A glutamate on one helix of the target, an OmpR/PhoB-type domain-containing protein from Vibrio, sits against tyrosine, arginine and tryptophan side chains from the framework of a nanobody binder.

Target sequence: MNNVLQKARTTDSTIRIGELNYNPFSRELSNSEGSVSLEQRNLDILELLLENVGIPQTSEDIIERIWDSKFVSKNVISNRISSLRATLRDLDQTNDPNKTLITYPKKGYYLNPESVSILDIKKKRLRQEKRKRKI

Starting nanobody: QVKLQESGGGLVQPGESLTLSCAVSVRNISSLILGWYRQAPGKQREMVASIISNGETLYLDSVKGRFTVSRDNTKNTVKLQMNSLKPEDTAIYYCNAFDTGGDYIENYWGQGTQVTVSS

Co-folded model of the target and the binder:
């Protein structure tokens, strides 16, 4: 179970991807110089990949999850993956976006677990204690 | 909390084989993504092989067909069988565990084991 997005949301935490931060509440990517918002479908894809870190998602998986339709072509998915990589390249000059967001032939796309972590561990602990008190 | 210890590195000649082993100190290895990474001098660390919780394996393209990753959940070990070794495979090999099941999202790393394939 590699749902980094769910864990970050339940602990009110920011997700690190390479040298970038992703805030799952504001839905913004940031680095030391600023932040950007992605087009909504690209954000949806990024979040699906964050729900499945290290586990390839096929174009068909992405289409079924995000579009709820079978009329979207694989080329739409590959173009959006290229757009995500371009954003990673623009914001993270240190890491190769192809090593962060990986295409595995015949199995699909995934985020490299090496590149993904959750910040703010102390805030996570406090939120868990508050939730236990309310219940 | 997870400790990883690699073994099995060494010096070999081209075409020979090595088996790397990694002992993983954790209560439940079965939920982890386990893998092997390598780093040659002056290069960035790269994923060599990964085995996810359902047993599916992923490989760096240049090692496909030569390397095999496996896990033994009863012994809490992950292994890398390296066949047909080439000088380009010379690197420090690191065992890695990616854990999302605890209180944290963590990558755990071993200390590394040297593999040298003579030219």
């Amino acid at each position: 179970m590699n749902n980094v997005l769910q864990k970050a949301r339940t602990t009110d935490s920011t997700i690190r991807i390479g040298e970038l931060n992703y805030n799952p509440f504001s839905r913004e990517l940031s680095n030391s110089e600023g932040s950007v918002s992605l087009e909504q479908r690209n954000l949806d894809i990024l979040e699906l990949l964050l729900e499945n870190v290290g586990i390839p998602q096929t174009s068909e998986d992405i289409i079924e999850r995000i579009w709820d339709s079978k009329f979207v072509s694989k080329n739409v998915i590959s173009n959006r993956i290229s757009s995500l990589r371009a954003t990673l390249r623009d914001l993270d000059q240190t890491n190769d976006p192809n090593k962060t967001l990986i295409t595995y032939p015949k199995k699909g796309y995934y985020l490299n677990p090496e590149s993904v972590s959750i910040l703010d561990i102390k805030k996570k602990r406090l939120r868990q204690e508050k939730r236990k008190r309310k219940i | 909390q997870v400790k990883l210890q690699e073994s099995g590195g060494g010096l070999v000649q081209p075409g020979e084989s090595l088996t790397l082993s990694c002992a993983v100190s954790v209560r439940n290895i079965s939920s982890l993504i386990l893998g092997w990474y390598r780093q040659a001098p002056g290069k960035q660390r790269e994923m060599v092989a990964s085995i996810i919780s359902n047993g599916e394996t992923l490989y760096l393209d240049s090692v496909k067909g030569r390397f095999t990753v496996s896990r033994d959940n009863t012994k809490n070990t992950v292994k890398l069988q390296m066949n047909s070794l080439k000088p380009e495979d010379t690197a420090i090999y690191y065992c890695n565990a990616f854990d999302t099941g605890g209180d944290y999202i963590e990558n755990y790393w071993g200390q590394g084991t040297q593999v040298t394939v003579s030219s």

That glutamate is E114, with each chain numbered sequentially and no antibody scheme applied. All structures and binding outcomes here are computed, and none has been checked by experiment. Each trial makes a substitution in the current lead, the best binder so far, and is judged against it.

Does S53T reduce the binder's affinity for the target?

Prediction: No, affinity seems to increase. In CDR2, S53 has no stable contact, while threonine grazes target N2 and I55. Binder N107 also gains a hydrogen bond to the target's E114 backbone. The added methyl may help settle the loop, and S53T is carried forward.

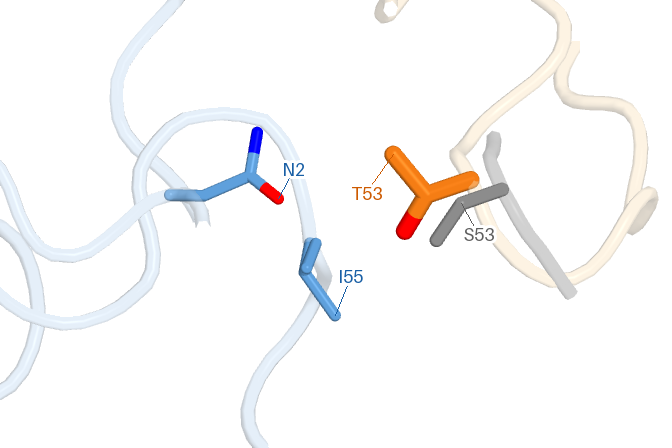
S53T near target N2 and I55, with the old side chain gray, the new one orange and target residues blue. Here and below, any dashes link polar atoms that lie close in one sampled model; a bond that most other predictions lack is treated as absent in the text.

What effect does E106H have on affinity?

Prediction: Affinity decreases sharply. E106 in CDR3 only brushes target S117, yet the histidine variant has no reliable binding pose. So light a contact does not explain the loss.

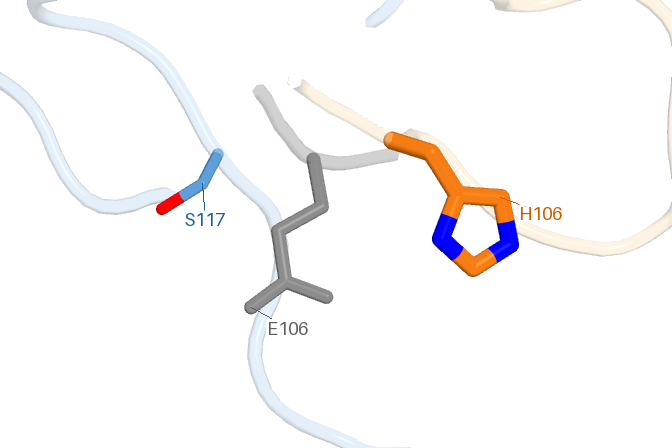
E106H beside target S117.

Should I prioritize I52T when choosing which binders to make?

Prediction: No, deprioritize it; binding falls steeply. I52 in CDR2 rests against target I55, and with threonine no convincing complex emerges. A smaller, more polar side chain probably cannot maintain this hydrophobic pairing.

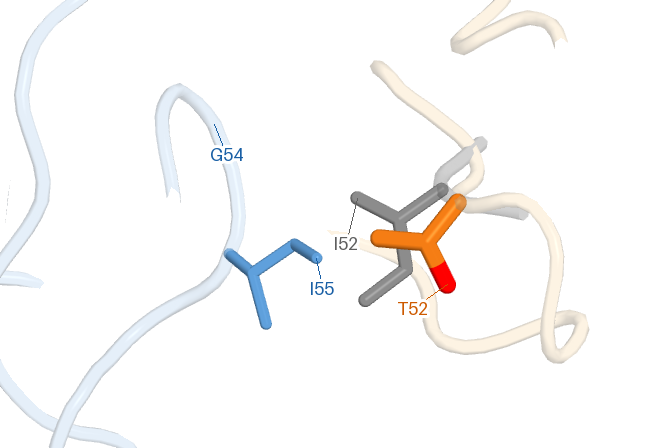
I52T with target G54 and I55.

Does I105L weaken binding?

Prediction: Yes, affinity seems to decrease. I105 in CDR3 nestles against target V4, K7 and I118, making a backbone-to-backbone hydrogen bond with I118. Leucine keeps the packing and adds target S117, but that bond disappears, as does the one from binder N107 to target E114. Moving the side chain's branch outward may displace the backbone.

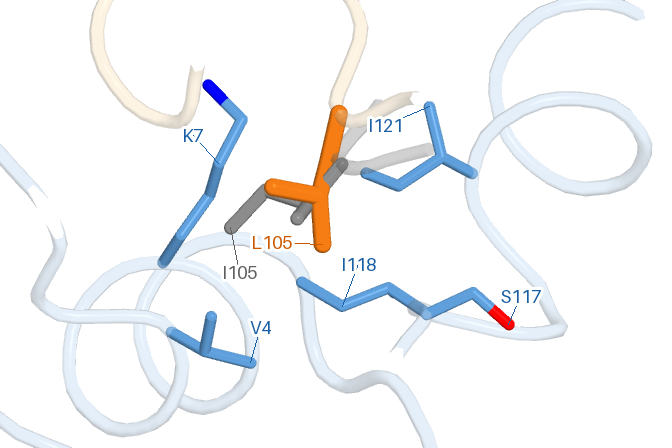
I105L among target V4, K7, S117, I118 and I121.

How does D103S affect affinity?

Prediction: There is no discernible effect. Neither residue at this CDR3 position holds a steady contact with the target. The hydrogen bond from binder N107 to target E114 is lost here too, which suggests it matters little alone. The current lead stays.

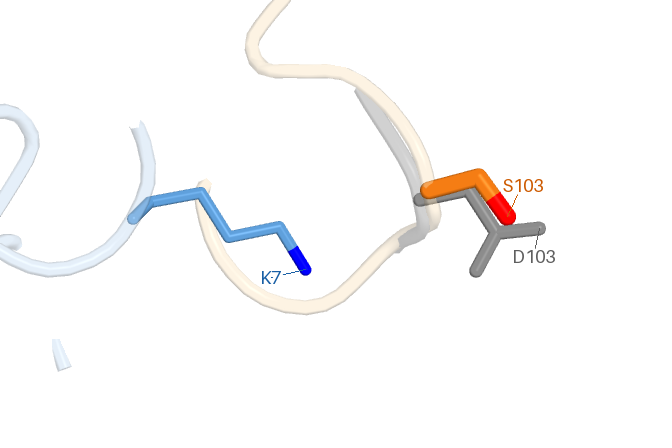
D103S with target K7.

Should N107V be a priority?

Prediction: No; binding falls greatly. N107 in CDR3 lies against target E114 and hydrogen-bonds to the backbone of P113, E114 and V116. Valine's side chain cannot form such bonds, a likely reason the variant cannot be placed with confidence.

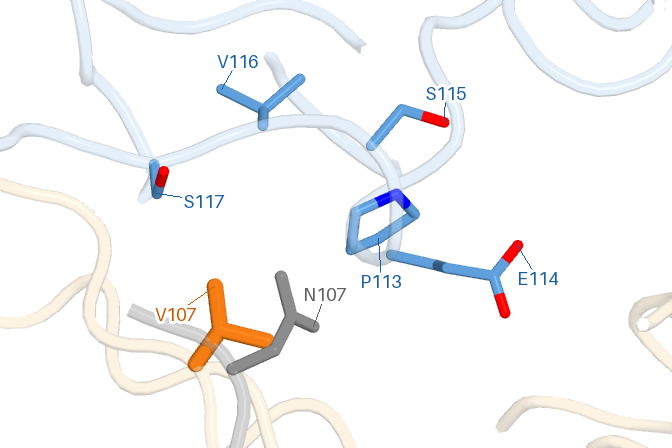
N107V laid onto the earlier design's pose, with target P113, E114, S115, V116 and S117.

Does I33V reduce affinity?

Prediction: Yes, it seems to drop sharply. I33 in CDR1 fits against target N2 and G54, whereas the valine variant finds no dependable pose. Valine is only one carbon smaller, so reach may matter here.

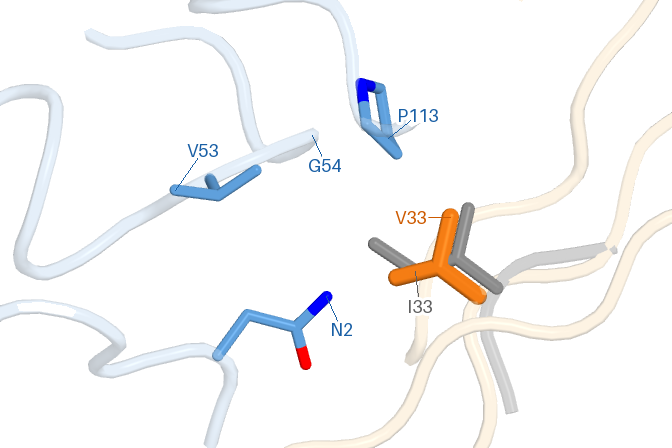
I33V with target N2, V53, G54 and P113.

What does F98P do to affinity?

Prediction: Affinity decreases greatly. F98 in CDR3 covers a hydrophobic patch formed by target V4, V53 and P113. Proline yields no credible complex, probably because it removes the aromatic ring and may also distort the backbone.

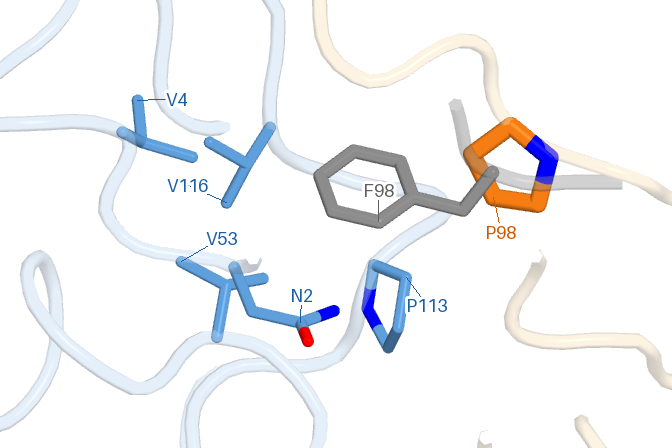
F98P laid onto the earlier design's pose, with target N2, V4, V53, P113 and V116.

Should I move E106G up my list?

Prediction: No, deprioritize it; binding falls steeply. Glycine, like histidine, leaves the pose uncertain. Binder E106's glancing contact with target S117 explains neither result, though the glutamate might support the shape of CDR3.

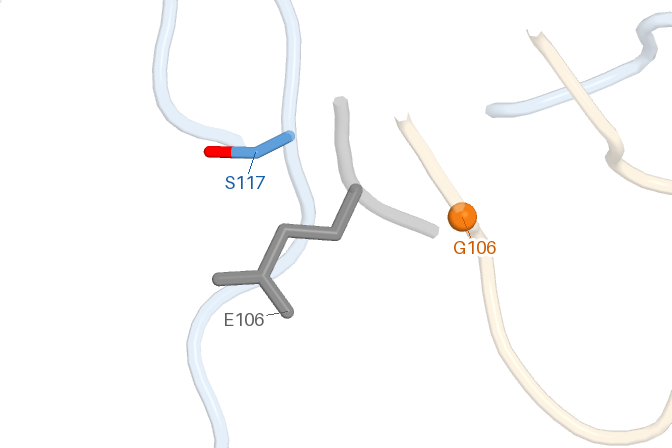
E106G beside target S117.

Does T57P lower the binder's affinity?

Prediction: No, affinity seems to increase. The backbone of T57 in CDR2 hydrogen-bonds to target K107; proline gives up that bond and only skims target Y104 and K107. The contacts do not explain the gain, but proline may stiffen the loop in a useful shape. T57P joins S53T in the current lead.

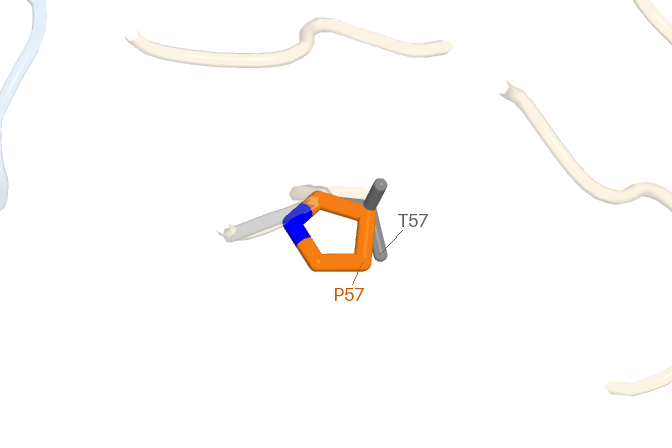
T57P, with no target residue close enough to be drawn.

What effect does L58Y have on affinity?

Prediction: Affinity decreases. L58 in CDR2 tucks against target P56, Y104 and Y110. Tyrosine keeps the first two but trades Y110 for K107, suggesting that its larger ring fits this hollow less well.

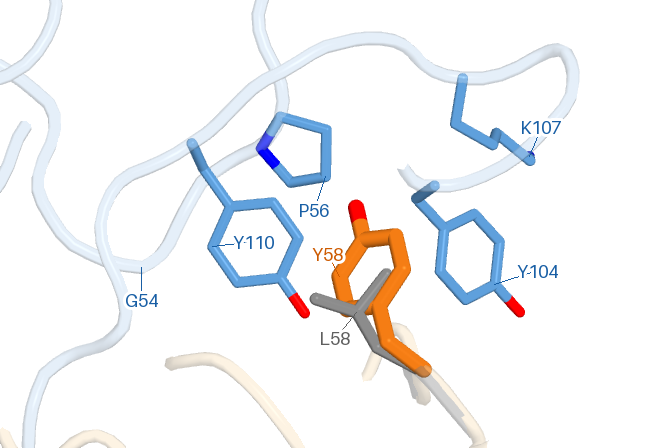
L58Y with target G54, P56, Y104, K107 and Y110.

Should I prioritize I33Y?

Prediction: No; binding falls sharply. Binder I33 sits against target N2 and G54, and tyrosine gives no trustworthy pose. Since the smaller valine also fares badly, the space seems closely matched to isoleucine.

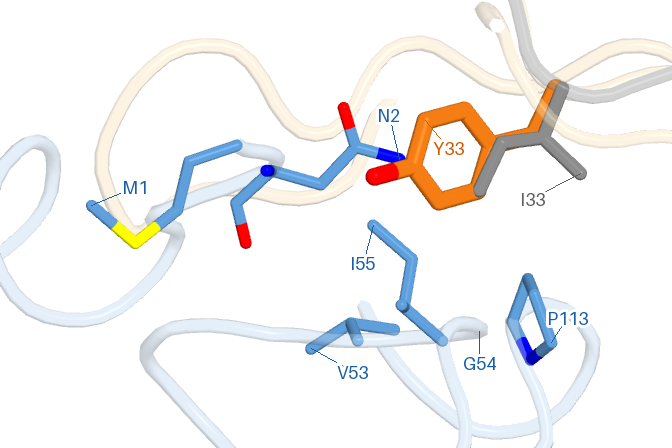
I33Y laid onto the earlier design's pose, with target M1, N2, V53, G54, I55 and P113.

Does T53R reduce affinity for the target?

Prediction: Yes, it seems to decrease greatly. Binder T53 now just grazes target N2, and with arginine the binding pose is unresolved. A spot that accepts threonine's extra methyl may not accommodate a long, charged chain.

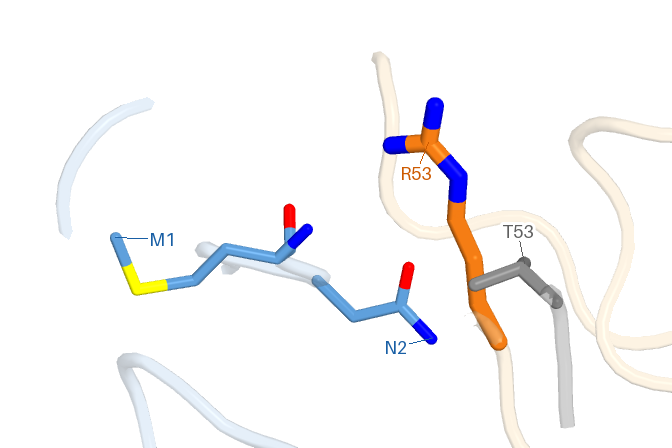
T53R laid onto the earlier design's pose, with target M1 and N2.

How does E56Y change affinity?

Prediction: Affinity decreases steeply. E56 in CDR2 forms a salt bridge with target K107. Neutral tyrosine cannot replace that charge pairing, which plausibly explains why no reliable complex appears.

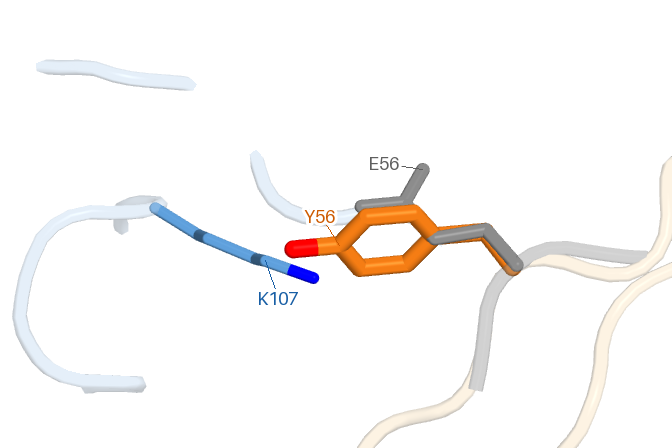
E56Y laid onto the earlier design's pose, with target K107.

Is I33H worth prioritizing?

Prediction: No; binding falls greatly. Binder I33's fit against target N2 and G54 again gives way to an uncertain pose. With valine, tyrosine and histidine all disfavored, the position appears to need isoleucine's particular size and shape.

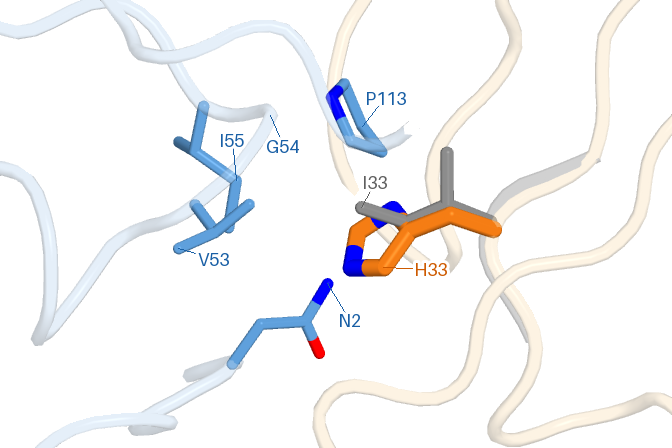
I33H laid onto the earlier design's pose, with target N2, V53, G54, I55 and P113.

Does P57D weaken binding?

Prediction: Yes, affinity seems to decrease. Binder P57 lightly touches target Y104 and K107, while aspartate only brushes K107 and forms no salt bridge. Proline's advantage over both threonine and aspartate may lie in its restrained backbone.

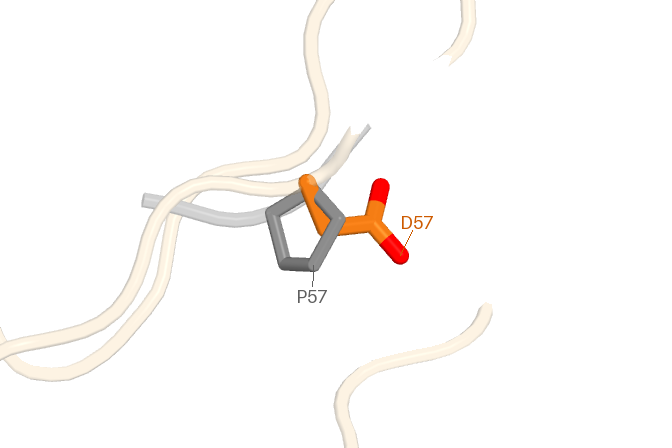
P57D, with no target residue near enough to be drawn.

What is the effect of I105V on affinity?

Prediction: Affinity increases greatly. Valine preserves isoleucine's contacts with target V4, K7, S117 and I118, including the backbone bond to I118. Binder T100 gains a backbone hydrogen bond to target K7 but stops packing against N2, and binder I33 loses its packing against target G54. Unlike leucine, valine retains the beta branch that suits an extended backbone, and its smaller size may let CDR3 seat better. I105V is carried forward.

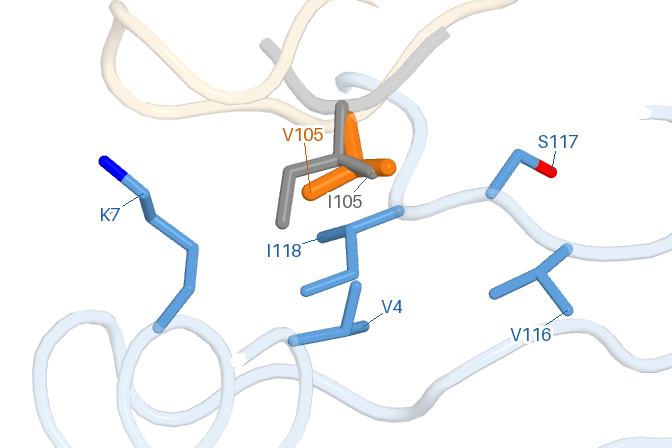
I105V among target V4, K7, V116, S117 and I118.

Should I prioritize L58D when choosing what to make?

Prediction: No, deprioritize it; binding falls sharply. Binder L58 meets the rings of target P56, Y104 and Y110, whereas aspartate produces no convincing pose. Burying a charge there is probably costly, and the tyrosine result suggests that shape matters as well.

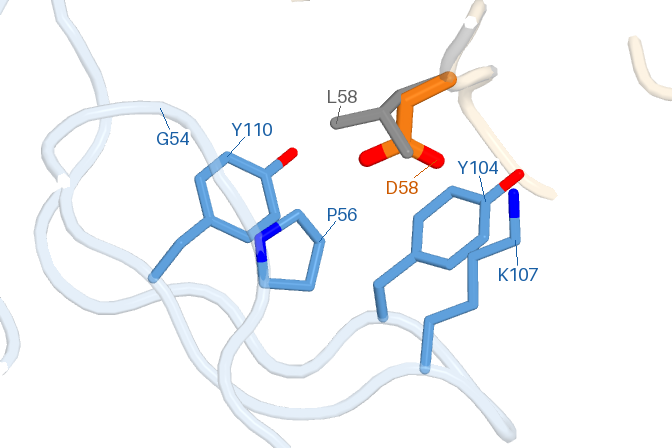
L58D laid onto the earlier design's pose, with target G54, P56, Y104, K107 and Y110.

The best design overall is S53T/T57P/I105V, which has a confidently modelled interface and is predicted to bind far better than the starting nanobody.

Final sequence: QVKLQESGGGLVQPGESLTLSCAVSVRNISSLILGWYRQAPGKQREMVASIITNGEPLYLDSVKGRFTVSRDNTKNTVKLQMNSLKPEDTAIYYCNAFDTGGDYVENYWGQGTQVTVSS

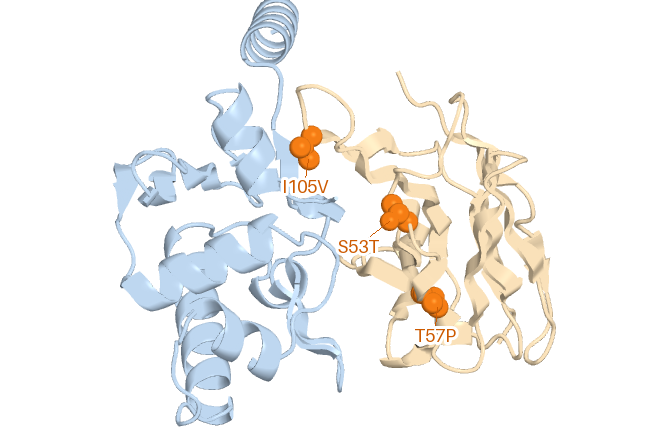
The whole final complex, with the target pale blue, the binder pale orange and the S53T/T57P/I105V side chains as orange spheres.

Against this target, the predictions favor closely fitted hydrophobic side chains: binder I33 against target N2, I52 against I55, L58 against P56, Y104 and Y110, and F98 against V4, V53, P113 and V116. At binder position 105 they favor small, beta-branched valine, with its backbone bonded to target I118.

The favored polar partners are binder E56 for the charge of target K107, and binder N107 for the target backbone at P113 and V116. Framework Y37, R45 and W109 surround target E114, and the binder's own Y104 lies along target I118, L119 and D120, although no trial tests these positions.

Where contact is light, the predictions prefer binder T53, P57 and E106, while position 103 tolerates serine. They argue against resizing I33, making I52 or L58 polar, putting proline at 98, arginine at 53 or leucine at 105, and removing the charge of E56 or the amide of N107. As E106 shows, a residue with little target contact is not necessarily free to change.